Interviewer: What surface does this nanobody cover on its target, an SprT-like domain-containing protein from Verrucomicrobiaceae?

The target sequence: MSEPHDESEHALDGRVLAAQCRELLLALRLRKLAGRLRVGWNPRLRSTAGRAWLEDSWIELNPLLVKHGEKEVRLTLLHELAHLVAHERHGRRIAPHGPEWQKACADLGIPGAPVTHRLDLPRRKVVRRYYYECPSCGAGMRRVRRMKREAACLACCRRHSDGRFDRRFVMVEKQA

The starting binder, numbered sequentially along the chain: EVQLVESGGGLVQAGGSLRLSCVASGITSGFNSVAWYRQPPGNERDWVATILWNTIYYADSVKGRFTVSRDNAKNTLYLQMNSLEPEDTATYYCWDIRRNIWGQGTLVTVSS

A model of the two together, with the target as the first chain:
């Protein structure tokens, strides 16, 4: 007895997406680009929906796109593919979203592709991944990199230790 | 040889509806990457909608009014056009993207 296939999860596998892009590239007679193309997911992207690495023929997609549906994933994929097509045709001396990119979008069947996405994704900001709290007062601090040296809560040190370093108030990293 | 034939065009009053068909003949595999374009009189072709990899994309000017559907058993793509406006007057073409084949077109005229 066979079960229905879950095409949603299979359909968004990077190898499947790359194969679909290769089909379009071959129809445009871009055989070398089709042979080089890679598509992958990059969980480190924040506000960027996708990214094309022109010299490497590599497309990266933001996993947060999945919550917006297959339509948005594939639109983003085609947007980035258009950059690779434009670059293959014309090299680096073109505007990123100029006439060459617009022509590539049209040839890929989506001439109205937006220049920027309108999705609810995090804005591109410095990501402060490390969180520390004072064990005494609960004051928190976020940092981009782990502390290399111990730092004590300033407020508690001023209140209880005349502003001197006090190990009772050393900031403690909280787990994600 | 693959050929595309559009049909269903005609004269309709503003606010009315039409359903266009694009029938592919000679297809031995996949009629699944297809676009609708339209050419208003005296103007360039404008993109209307695309179905690609089972996902449908619409031009902003037709979103909410036009709907693409497909009958795979008949190798037929449909364009349901509702709330038609005089600006929708055009010859409508289908385009098989992978094969780079266009149909002959079907004329839609929307009167005031």
């Amino acid at each position: 007895m066979s079960e229905p296939h879950d095409e949603s999860e299979h359909a968004l596998d990077g190898r499947v997406l790359a194969a679909q892009c290769r089909e379009l590239l071959l129809a445009l007679r871009l055989r070398k680009l089709a042979g080089r193309l890679r598509v992958g997911w990059n969980p480190r992207l924040r506000s960027t929906a996708g990214r094309a690495w022109l010299e490497d023929s590599w497309i990266e997609l933001n996993p947060l796109l999945v919550k917006h549906g297959e339509k948005e994933v594939r639109l983003t994929l085609l947007h980035e593919l258009a950059h690779l097509v434009a670059h293959e045709r014309h090299g680096r001396r073109i505007a990123p979203h100029g006439p060459e990119w617009q022509k590539a979008c049209a040839d890929l069947g989506i001439p109205g592709a937006p220049v920027t996405h309108r999705l609810d994704l995090p804005r591109r900001k410095v990501v402060r991944r490390y969180y520390y709290e004072c064990p005494s007062c609960g004051a928190g601090m976020r940092r981009v990199r782990r502390m290399k040296r111990e730092a004590a809560c300033l407020a508690c040190c001023r209140r209880h230790s005349d502003g001197r370093f006090d190990r009772r108030f050393v900031m403690v990293e909280k787990q994600a | 040889e693959v050929q595309l034939v559009e049909s269903g065009g005609g004269l309709v009053q503003a606010g009315g509806s039409l359903r266009l068909s694009c029938v592919a003949s000679g297809i031995t595999s996949g009629f699944n990457s297809v676009a609708w374009y339209r050419q208003p009189p005296g103007n360039e072709r404008d993109w209307v909608a695309t179905i690609l990899w089972n996902t449908i994309y619409y031009a902003d000017s037709v979103k909410g009014r036009f709907t693409v559907s497909r009958d795979n058993a008949k190798n037929t793509l449909y364009l349901q056009m509702n709330s038609l406006e005089p600006e929708d007057t055009a010859t409508y073409y289908c385009w098989d993207i992978r094969r780079n084949i266009w149909g002959q077109g079907t004329l839609v005229t929307v009167s005031s």

Designer: It covers several helices and a loop, where leucines lie among charged residues. The structures and binding changes here are all computed predictions, not observations.

Interviewer: After I97K, in CDR3, does the binder hold the target more or less avidly?

Designer: Far less avidly, the model predicts. I97 grazes the target's L24, A27, D107, L108 and G109, while the lysine variant has no reliable placement. This largely nonpolar spot probably resists a charge.

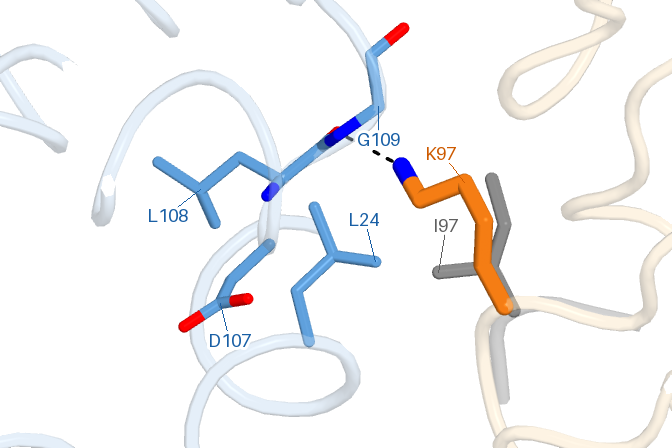
I97K near target L24, D107, L108 and G109, with the old side chain gray, the new orange and target residues blue. Dashes in these pictures mark polar contacts in a single prediction; the text goes by what most predictions agree on, which may be fewer bonds.

Interviewer: Would T55S, in CDR2, loosen its grip?

Designer: No, the predicted grip stays about the same. Both side chains rest against the target's K71, so threonine's methyl seems dispensable here.

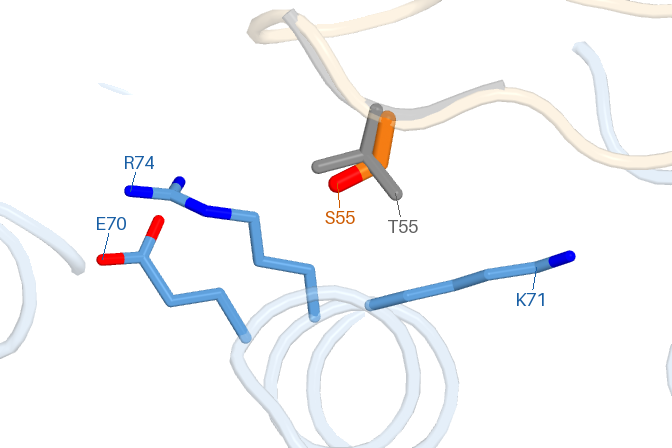
T55S beside target E70, K71 and R74.

Interviewer: How do you rate R98M, in CDR3?

Designer: Very harmful, by prediction. R98 lies against the target's E23 and forms a salt bridge with it. Methionine offers length without charge, and no convincing complex emerges.

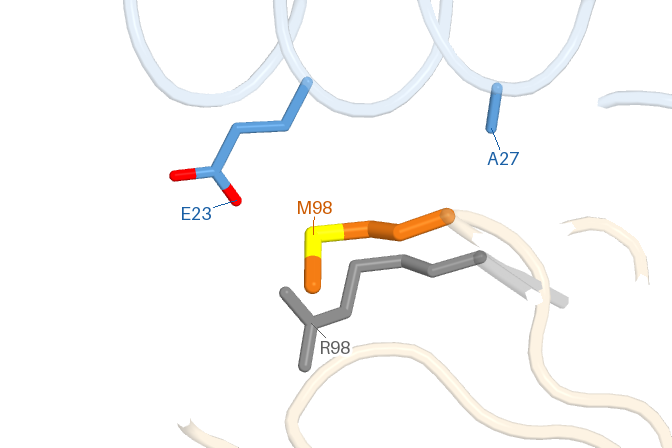
R98M with target E23 and A27.

Interviewer: Does I56R, in CDR2, give better affinity than the current lead?

Designer: No, predicted affinity is poorer. Either residue hydrogen-bonds through its backbone to the target's K71, so the contacts don't explain the drop.

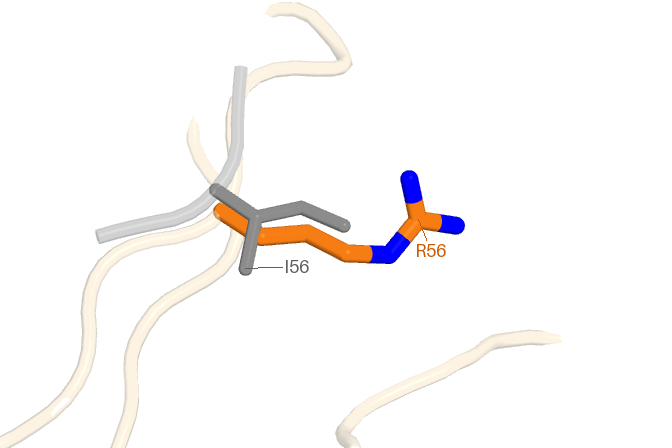
I56R, with no target residue close enough to draw.

Interviewer: Does Y57I, also in CDR2, make it stick better?

Designer: No, modelled binding is far worse. Y57 hydrogen-bonds to the backbone of the target's K71 and nestles against K71, L75 and I110. Isoleucine leaves the pose uncertain, perhaps because a short, branched chain cannot replace the ring.

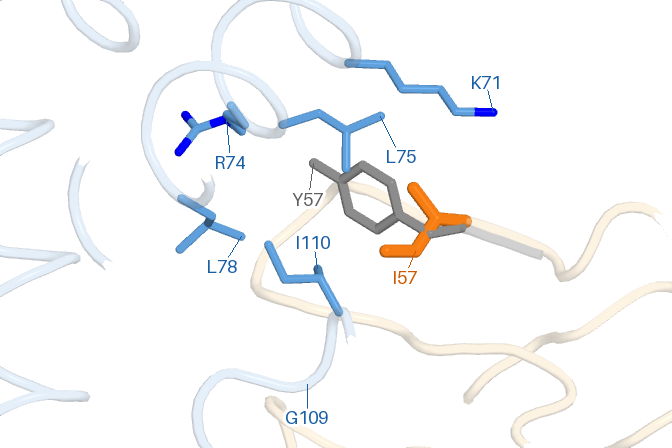
Y57I among target K71, R74, L75, L78, G109 and I110.

Interviewer: Is binding more or less avid after T50A, in CDR2?

Designer: Much less avid, as computed. T50 touches the target's G109 and hydrogen-bonds to its backbone. Alanine has no hydroxyl to reach that loop, which may be why the variant finds no dependable fit.

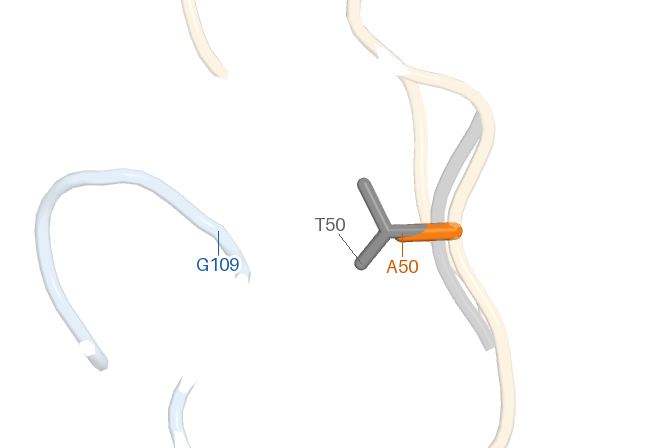
T50A, overlaid on the current lead's pose, with target G109.

Interviewer: Would T50S cost it grip?

Designer: Yes, the expected grip loosens, though less than with alanine. Serine keeps the hydrogen bond but loses the snug contact with the target's G109, and the binder's L52 leaves target L78. Threonine's hydroxyl and methyl both appear useful.

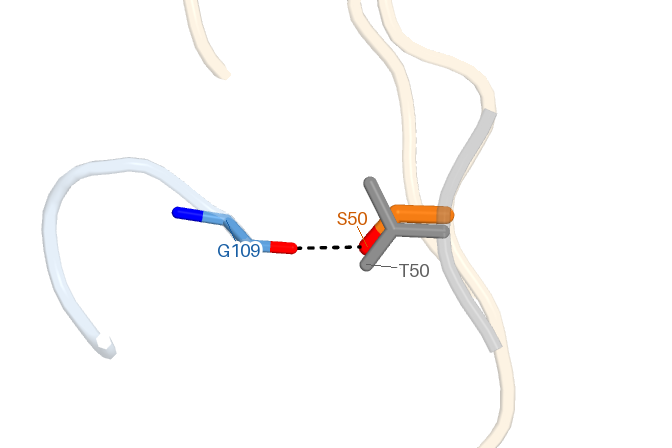
T50S next to target G109.

Interviewer: What's your rating of R98W?

Designer: Very harmful, the model says. Tryptophan cannot form a salt bridge with the target's E23, and the pose becomes unreliable. As with methionine, nonpolar bulk seems a poor substitute for charge.

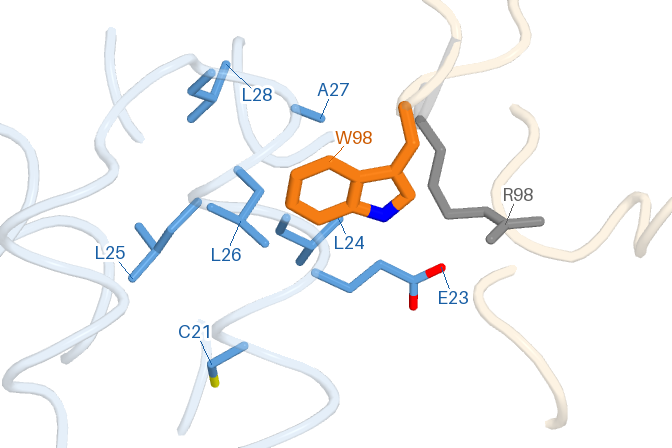
R98W, overlaid on the current lead's pose, near target E23, L24 and A27.

Interviewer: Does W53Y, in CDR2, improve affinity?

Designer: No, computed affinity falls steeply. W53 spreads across the target's Q20, C21, L24, R74, L77 and L78. Tyrosine yields no trustworthy arrangement, presumably because its smaller ring covers this patch between helices poorly.

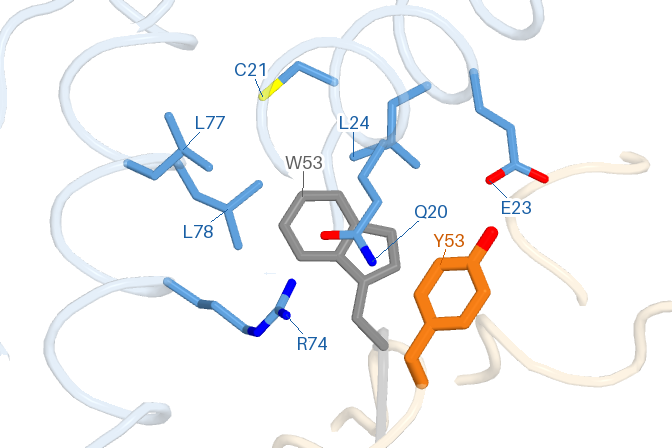
W53Y, overlaid on the current lead's pose, among target Q20, C21, L24, R74, L77 and L78.

Interviewer: Does Y57D help it stick?

Designer: No, predicted binding is much worse, with no settled pose. Aspartate removes the ring and would put a charge near the target's L75 and I110, probably a poor exchange despite the neighboring K71.

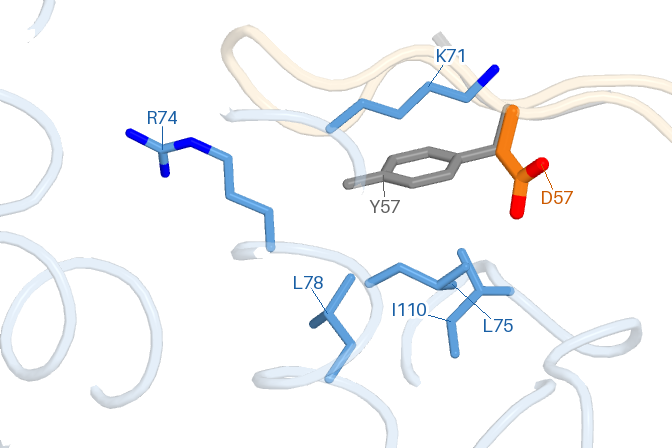
Y57D, overlaid on the current lead's pose, with target K71, R74, L75, L78 and I110.

Interviewer: With Y57L, is it more or less avid?

Designer: Far less, according to the model, which again cannot place the binder securely. Leucine should suit the target's L75 and I110 chemically, so hydrophobicity alone seems insufficient.

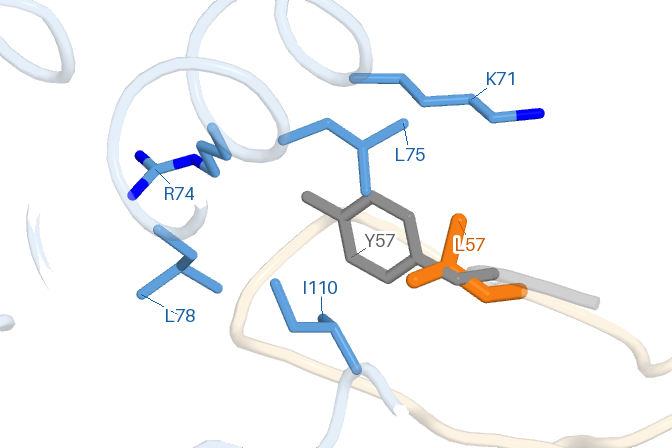
Y57L amid target K71, R74, L75, L78 and I110.

Interviewer: Would Y57F weaken the grip?

Designer: No, the predicted grip tightens, and this variant becomes the current lead. Phenylalanine gives up the hydrogen bond to the target's K71 but still touches K71, L75 and I110, adding R74 and L78. The binder's T55 now meets target R74 and hydrogen-bonds to it. Meanwhile, binder I56 loses its backbone bond, and R98 keeps only its salt bridge. I infer that the flat aromatic ring is what this site needs, and that it sits better without the hydroxyl.

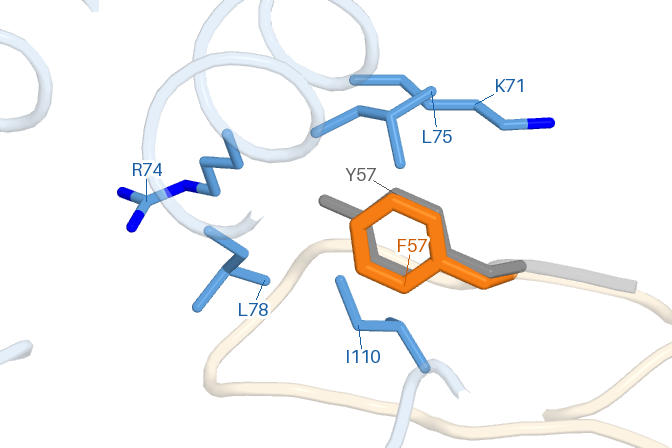
Y57F with target K71, R74, L75, L78 and I110.

Interviewer: How does S33A, in CDR1, rate on top of that?

Designer: Highly beneficial, by prediction, so it joins Y57F in the current lead. Serine and alanine both only brush the target's L24. The binder's T55 gains contact with target E70, while F57 loses L78. Removing a hydroxyl near a leucine may help, but these small shifts don't explain so large a gain.

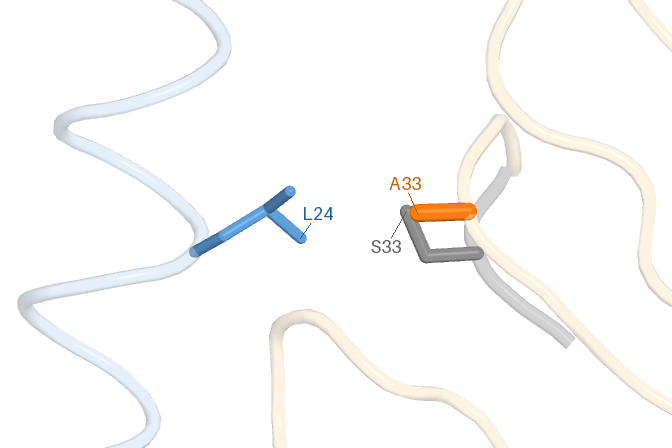
S33A near target L24.

Interviewer: Does L52N, in CDR2, offer better affinity than this current lead?

Designer: No, far poorer modelled affinity. By now L52 leans on the target's R74 and hydrogen-bonds to it through the backbone. Asparagine touches L78 instead, and the binder's T55 loses its contact with E70 and its bond to R74. Leucine may help hold CDR2 against that helix in a way the polar amide cannot.

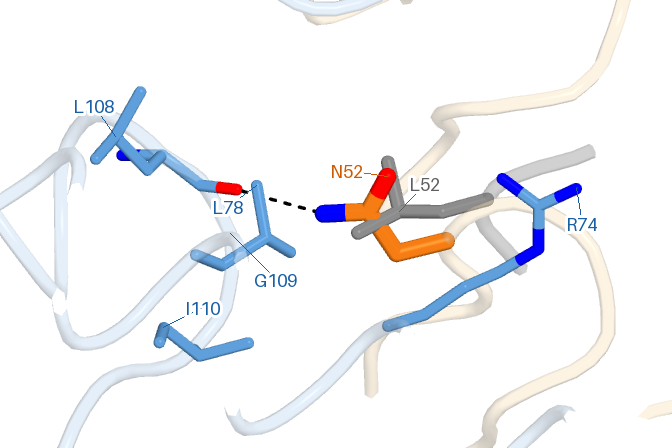
L52N among target R74, L78, L108, G109 and I110.

Interviewer: Does I56T make it stick better?

Designer: No, predicted binding stays roughly where it was, and the current lead stands. Both residues only skim the target's K71, which may explain the tolerance, though arginine fared worse here.

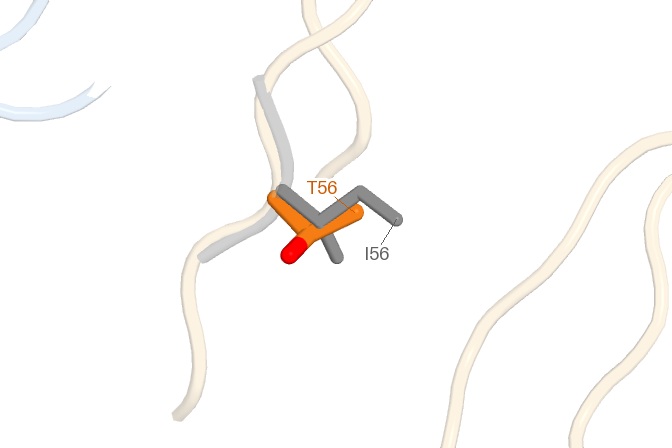
I56T, with no target residue near enough to show.

Interviewer: Which design comes out best overall?

Designer: S33A/Y57F, predicted to bind far better than the starting design, with a confidently modelled interface.

Its sequence: EVQLVESGGGLVQAGGSLRLSCVASGITSGFNAVAWYRQPPGNERDWVATILWNTIFYADSVKGRFTVSRDNAKNTLYLQMNSLEPEDTATYYCWDIRRNIWGQGTLVTVSS

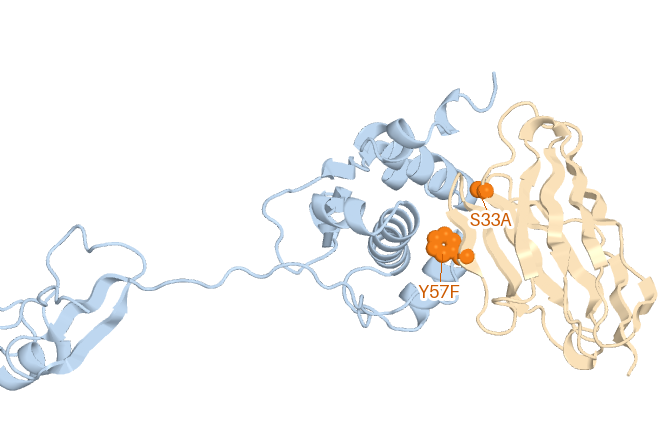
The final complex, with the target pale blue, the binder pale orange and the side chains changed by S33A/Y57F as orange spheres.

Interviewer: So what does this target want from a binder?

Designer: The predictions favor an interface carried mainly by CDR2. That means phenylalanine at 57 against the target's K71, L75 and I110, tryptophan at 53 over Q20 and L24, threonine at 50 bonded to the G109 backbone, and leucine at 52 against R74. Outside that loop, they favor arginine at 98 paired with target E23, isoleucine at 97 and alanine at 33. The binder's W47 and W95 meet target P111 and D107, but no variant tests them.

There is some latitude for serine at 55, tried only in the starting design, and threonine at 56. The predictions argue against positive charge at 56 or 97, nonpolar replacements at 98, asparagine at 52, smaller side chains at 50 or 53, and losing the aromatic ring at 57.